Designing a minibinder against an Asp23/Gls24 family protein

This site poses a mixed chemical problem: an exposed strand edge with backbone groups available for hydrogen bonding, acidic side chains along that strand, and a neighboring helix bearing both hydrophobic residues and arginines. The target is an Asp23/Gls24 family protein from Pseudonocardiaceae, possibly one domain of it, and the binder has 69 residues. All structures and binding outcomes here are computational estimates, and none has been measured.

Target sequence: MTAGATPDDPGLLAEAIANEVLGHPAVVRLDGGAFGALATHLPGRKVAGVRVTELGEPVEIGVVLRLTGSLPAVTGDLRTRVRAIAGDVPVHVEVTDVDTGEVPSEVDGTAPGTPEQPGKRVG

Starting binder: SSEEREREALRELREFLREQRRLIRENGASGIASLVVIPPNGKDPTIYRFKVASEEDAERLERILRKLL

Predicted complex (target, then binder):
């Protein structure tokens, strides 16, 4: 059940992809692009930074990446992870910014915010 | 090679950023610096699309791209 489970619905697929991409250590955040067009629109909500129009069509992701030694290696790995969920489809990767990855200086006695839990289920 | 293609694309994007910096300096205009890298299979483009709102943005992005070259 865990291997090979692919969502049948573009919205569910987009949410699964978003969670996977956000889990990549080189990804700072998803990004819907300059005009927010890189998104999957659902009744009452949207998945920013992942665009799935129909199953079997190209998947588009928008990301802010950490500065690493090899952006092509990161984007290649992201495509591999997306395909594990979406199947053998083209994957368009839009990089909207690159962050230096410097350690934040905001750790002076204030409790860190609780990270938002990923939408992924643990079985 | 694909590494040479990526490196050339990043140089080109850096040149676009220099031009965008000049335009911001002269006119105060913000803009978008973008470039598409298409691999030989034609199926998996990488799009670099940076919003450049100030000379500082352009200088930061040029410095980042220099480190990648």
């Amino acid at each position: 059940m865990t291997a090979g489970a692919t969502p049948d619905d573009p919205g569910l697929l987009a949410e699964a992809i978003a969670n996977e991409v956000l889990g990549h250590p080189a990804v700072v955040r998803l990004d819907g692009g300059a005009f927010g067009a890189l998104a999957t629109h659902l009744p009452g909500r949207k998945v920013a930074g992942v665009r799935v129009t129909e199953l079997g069509e190209p998947v588009e992701i928008g990301v802010v990446l950490r500065l690493t030694g090899s952006l092509p290696a990161v984007t290649g790995d992201l495509r591999t992870r997306v395909r594990a969920i979406a199947g053998d489809v083209p994957v368009h990767v839009e990089v909207t910014d690159v962050d230096t990855g410097e350690v934040p200086s905001e750790v002076d006695g204030t409790a860190p915010g609780t990270p938002e839990q990923p939408g992924k289920r643990v079985g | 090679s694909s590494e040479e293609r990526e490196r050339e694309a990043l140089r080109e994007l850096r040149e676009f950023l220099r031009e965008q910096r000049r335009l911001i300096r002269e006119n105060g205009a913000s803009g978008i610096a973008s470039l598409v890298v298409i691999p030989p299979n034609g199926k998996d483009p990488t799009i670099y699309r940076f919003k450049v709102a100030s000379e500082e943005d352009a200088e930061r992005l040029e410095r980042i791209l220099r480190k990648l070259l």

Initially, the binder's second strand pairs with target V93 and V95 through the backbones of P45, I47 and R49. Just before that strand, binder D44 forms a salt bridge with target R83. The binder's second helix places R60 against target D97, and I64, K67 and L68 against hydrophobic side chains. Each variant is made from the running best, and substitutions always refer to the binder.

P39E+P45N+K67L gives a better predicted binder and becomes the running best. In the binder's loop, E39 makes a salt bridge with target R79, where proline had no lasting contact. N45 keeps the strand pairing and adds a backbone hydrogen bond to target H92, plausibly because it has the amide hydrogen that proline lacks. Binder L67 rests against target L67, as the lysine did. The pose shifts and binder D44 gains a salt bridge with target R79, so credit cannot be assigned to one substitution.

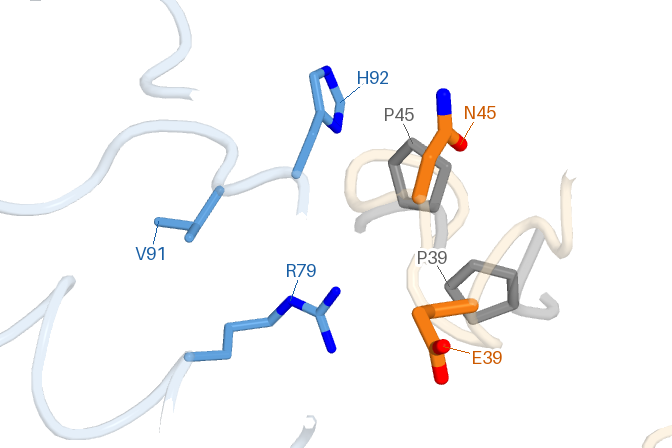
P45N and P39E near target R79, V91 and H92, with old side chains gray, new ones orange and target residues blue. In every panel, a dashed line is a polar contact in that particular model; a bond that most other predictions lack is treated as absent in the text.

E6M+T46Y+R60Y is computed to be strongly unfavorable. In the running best, binder E6 touches target P72, T46 hydrogen bonds to target R79, and R60 pairs with target D97. The variant cannot be placed reliably, so its contacts are unknown. Losing the charge pair and crowding the strand with tyrosine are both possible causes.

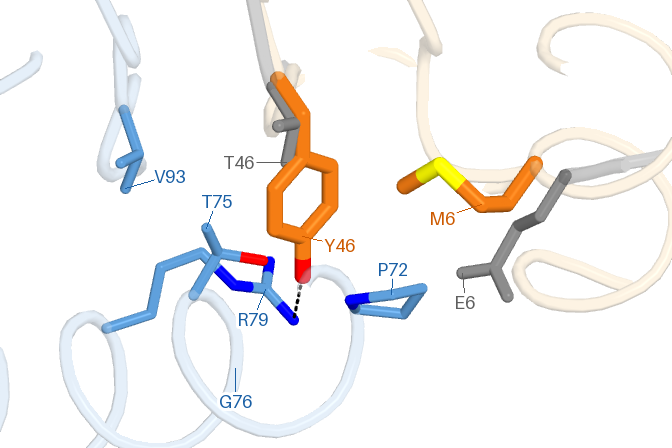
T46Y and E6M with target P72, T75 and R79.

E6V+D44I+F50I makes a much poorer predicted binder, with no dependable binding geometry. Isoleucine cannot reproduce the salt bridges from binder D44 to target R79 and R83, or its hydrogen bond to the target V91 backbone. F50I also removes the ring lying across target V95, T96 and D97.

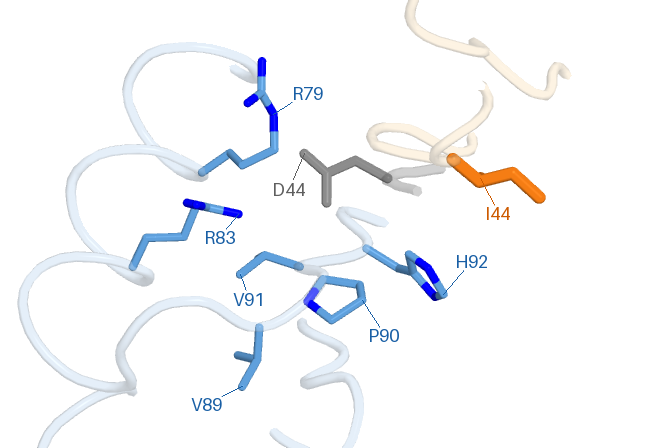
D44I beside target R79, R83 and V91.

E39D+F50N is predicted to destabilize the complex greatly, and no trustworthy model emerges. Aspartate keeps the charge facing target R79 but shortens its reach, while asparagine puts a small polar group where phenylalanine covered the target strand. The latter is the bigger chemical change and the likelier cause.

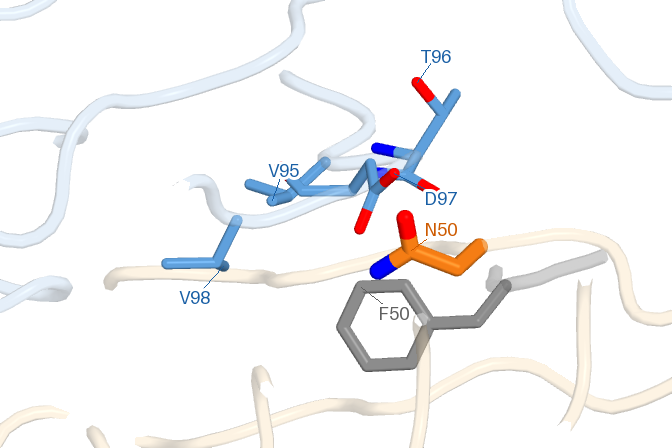
F50N laid onto the earlier design's pose, with target V95, T96, D97 and V98.

E39V+K43R+D57N leaves predicted binding about the same and is not kept. V39 gives up the salt bridge to target R79. R43 still touches target P90 and gains a salt bridge with target D88, but sits near the like charge of target R83. Binder position 57 stays off the interface. Gains and losses may cancel, or these loop contacts may simply matter little.

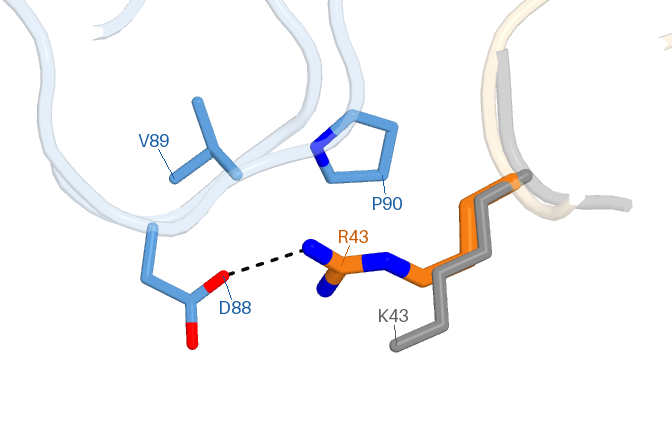
K43R with target D88, V89 and P90.

With R49V+R60E+I64L, the design is a far poorer predicted binder. V49 preserves the backbone pairing but loses the salt bridge to target E94. On the second helix, E60 no longer engages target D97, and L64 loses the packing against target V98 and T100. The pose shifts too. Removing positive charge opposite an acidic strand probably contributes.

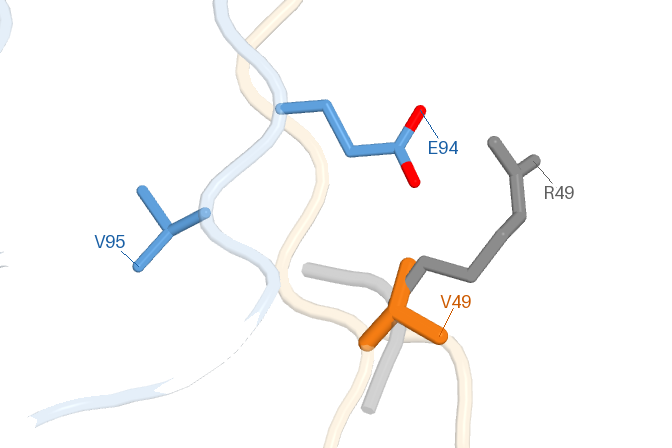
R49V next to target E94 and V95.

D44L+F50E+R60E is computed to be highly unfavorable. No convincing complex is available to inspect, but the chemistry suggests a mismatch at both ends of the strand: the binder loses an acid facing target R79 and R83, and acquires acids where F50 and R60 met the negatively charged target D97.

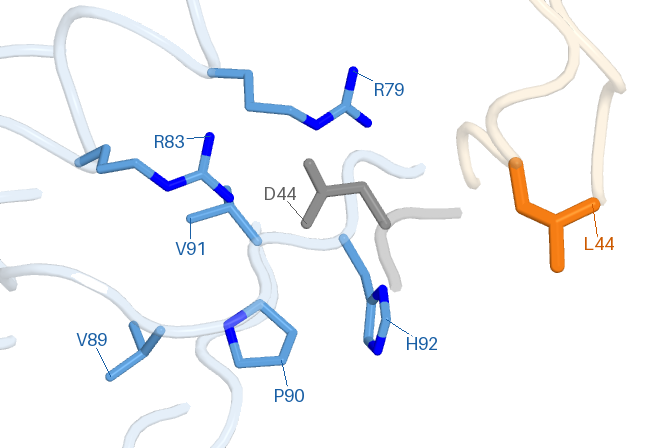
D44L superimposed on the earlier design's pose, near target R79, R83 and V91.

E6R+N45P is predicted to destabilize the complex severely. In the first helix, R6 loses the contact with target P72. P45 still leans on target H92 but loses the hydrogen bond to it, along with the backbone pairing to target V93. Proline did make that pairing in the starting design, so its cost may depend on the surrounding sequence, and E6R may share the blame.

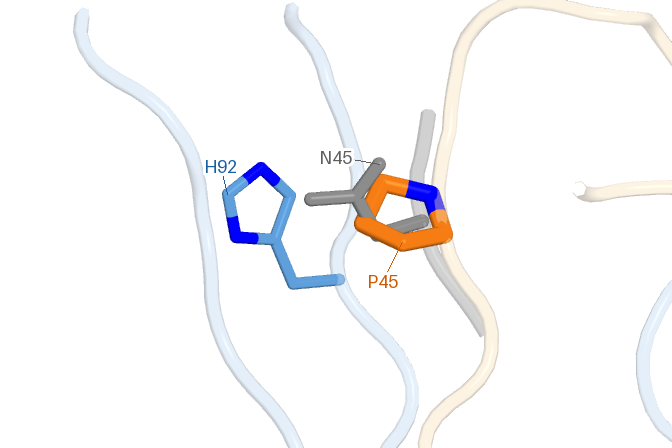
N45P beside target H92.

N45P+T46V+R49I also yields a much poorer predicted binder, whose placement is uncertain. Each substitution removes a polar group from the pairing strand: the backbone amide hydrogen near target H92, the hydroxyl near target R79, and the charge that paired with target E94. Their separate costs are unknown.

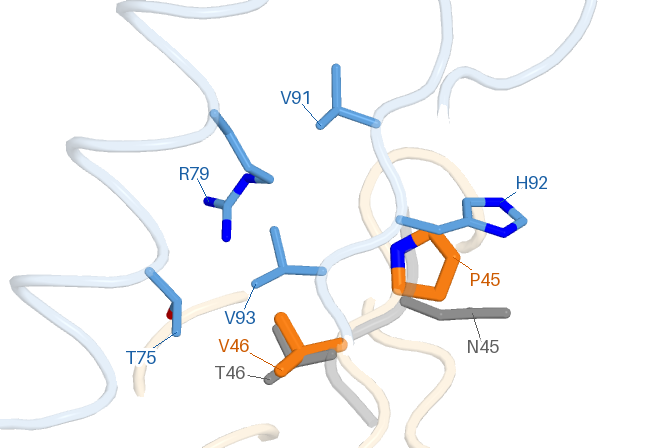
N45P and T46V with target T75, R79, H92 and V93.

For D44L+R60K+L67A, the computed effect is very unfavorable, and the binder finds no well-defined position. K60 retains a positive charge that could face target D97, while A67 offers less surface to target L67. Leucine at binder position 44 is a natural suspect, since it cannot balance the target arginines.

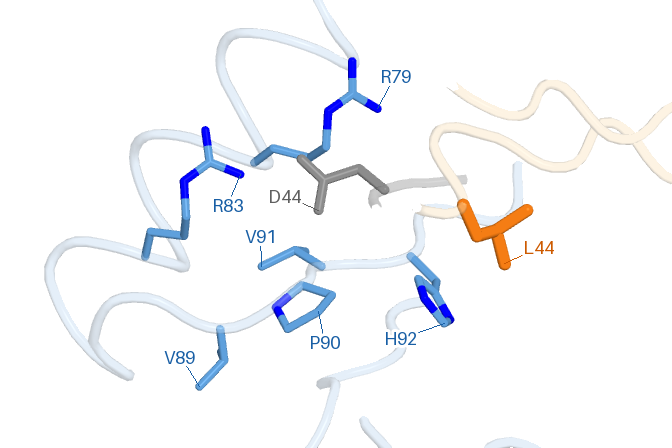
D44L among target R79, R83, P90 and V91.

I47M+Y48L+I64L is predicted to be strongly destabilizing. M47 keeps the backbone bonds to target V93 and V95, and L48 touches target L71 as well as V95. However, L64 leaves target V98 and only grazes T100, while binder E6 and I32 lose their contacts. Intact strand pairing appears insufficient when the packing around it changes.

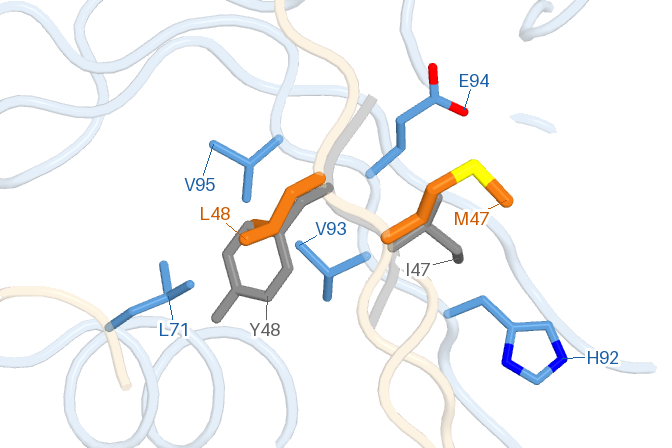
I47M and Y48L with target L71, V93, E94 and V95.

D44T+E56K produces a far poorer predicted binder. T44 still lies against target R79, but the salt bridges to target R79 and R83 and the hydrogen bond to target V91 are gone. Binder position 56 has no persistent contact before or after. That points to the lost carboxylate of D44, although the charge reversal at 56 could act indirectly.

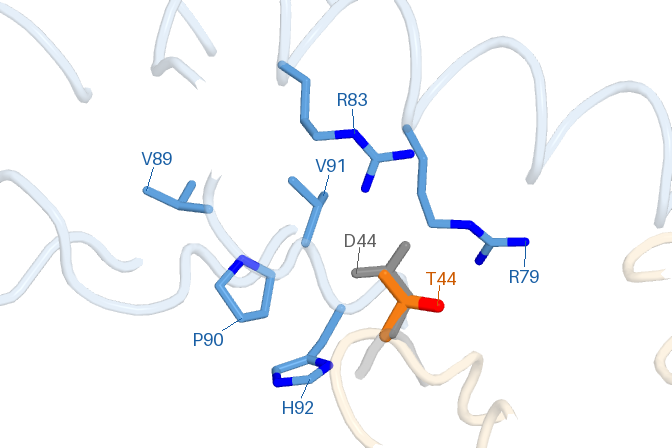
D44T facing target R79, R83 and V91.

I32M+T46G is computed to be roughly neutral, and the running best stands. M32 loses the packing on target A34 and F35. G46 gives up threonine's contact with target T75 and its hydrogen bond to target R79, which it now just brushes. These contacts seem dispensable, though the binder adopts a different pose that may compensate.

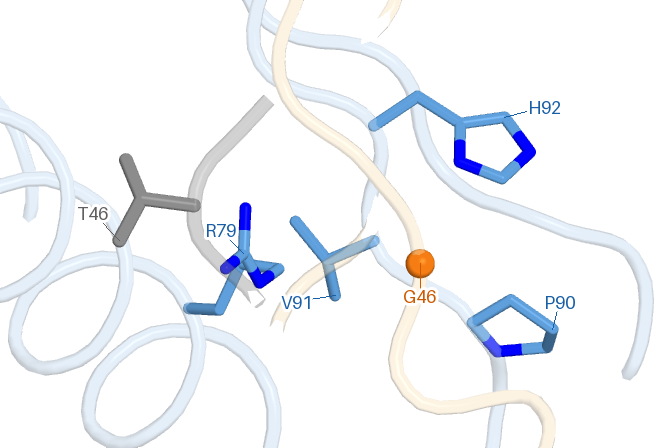
T46G with the old binder laid onto the new pose, near target R79, P90, V91 and H92.

D44G+R49M is a poorer predicted binder. G44 only skims the site that aspartate occupied, M49 keeps its backbone pairing without the salt bridge to target E94, and binder E39 loses its salt bridge to target R79. Meanwhile, binder K43 gains a backbone hydrogen bond with target V91. Glycine may let the loop rearrange, which could explain why the penalty is milder than in the other D44 variants.

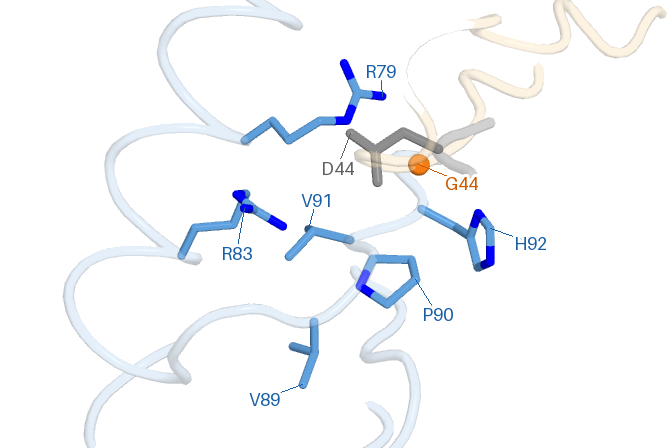
D44G with target R79, P90, V91 and H92.

I38P+N45D+K51R is predicted to stabilize the complex, and all three substitutions are carried forward. At the end of the pairing strand, where lysine had no stable partner, R51 forms a salt bridge with target D31 and a hydrogen bond to the target G33 backbone. D45 retains asparagine's contacts and adds negative charge near target R79, which may help. Binder position 38 remains off the interface, so any effect of proline is presumably on the binder's own shape.

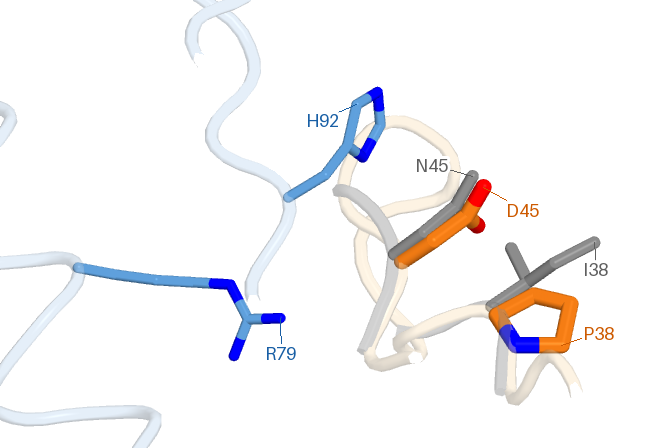
N45D and I38P with target R79 and H92.

E39Q+R51Y makes little difference to predicted binding and is not adopted. Q39 stays against target R79 without a salt bridge, and Y51 loses the links to target D31 and G33. Neither charge pair looks essential, which cautions against crediting the previous gain to R51 alone.

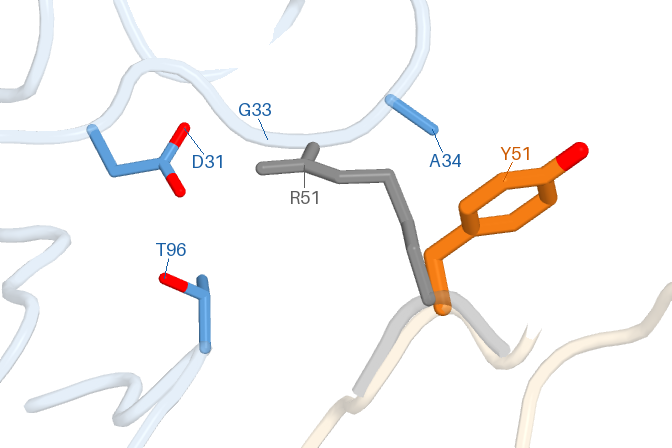
R51Y near target D31, G33, A34 and T96.

E6T+K43A is computed to be sharply unfavorable. T6 loses the contact with target P72, A43 loses lysine's glancing contacts with target P90 and H92, and the pose shifts. Such modest losses do not readily explain so large a drop.

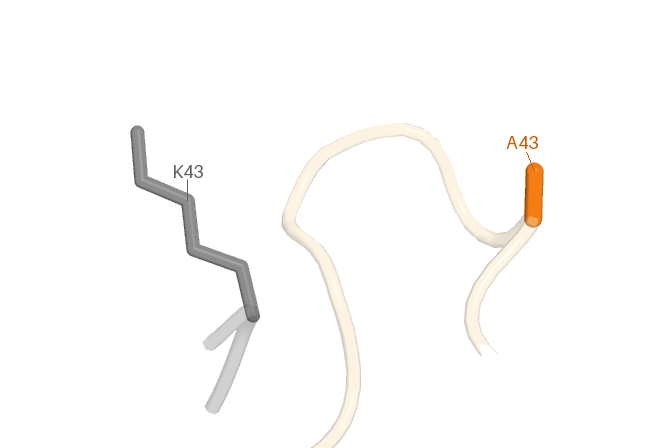
K43A with the old binder laid onto the new pose and no target residue close enough to draw.

A33V+L67K is a better predicted binder and becomes the running best. Binder position 33, in the first strand, has no regular target contact with either side chain, and the restored K67 meets target L67 just as leucine did. The contacts leave the gain unexplained. Valine may favor the strand conformation, and lysine may suit a partly exposed helix position.

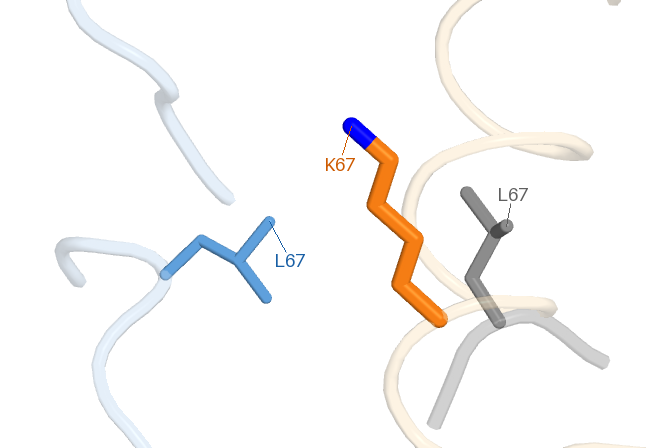
Binder L67K beside target L67.

That design is the best overall and a far better predicted binder than the start. Its net substitutions are A33V+I38P+P39E+P45D+K51R.

Final binder: SSEEREREALRELREFLREQRRLIRENGASGIVSLVVPEPNGKDDTIYRFRVASEEDAERLERILRKLL

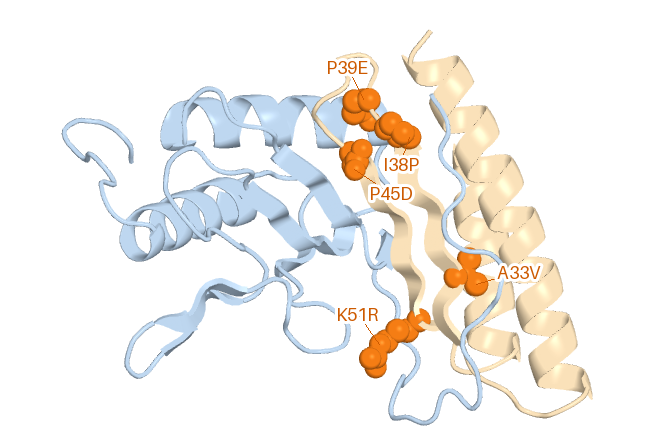
The final complex, with the target pale blue, the binder pale orange and side chains that differ from the start shown as orange spheres.

The predictions favor a binder strand that pairs with target V93 and V95 through positions 45, 47 and 49, with complementary charge at each end. The clearest preference is for aspartate at binder position 44, where it engages target R79, R83 and the V91 backbone. Toward the other end, they favor binder R60 opposite target D97 and R49 beside target E94, although the latter pair touches without a salt bridge in the final model. Aspartate or asparagine appears to suit binder position 45.

Around this strand, the favored packing uses aromatic binder residues, Y48 against target L71 and V95 and F50 across target V95 to D97, with aliphatic I64 on target V98 and T100 and L68 on target L67 and L71. Binder E6, beside target P72, is worth keeping, since every variant replacing it fares much worse. Binder positions 32, 39 and 51 look more tolerant. Because no substitution is tested alone, these preferences remain inferences. The predictions argue against removing the acid at binder position 44, placing acids opposite target D97, returning proline to the pairing strand, and replacing the aromatic side chains with smaller ones.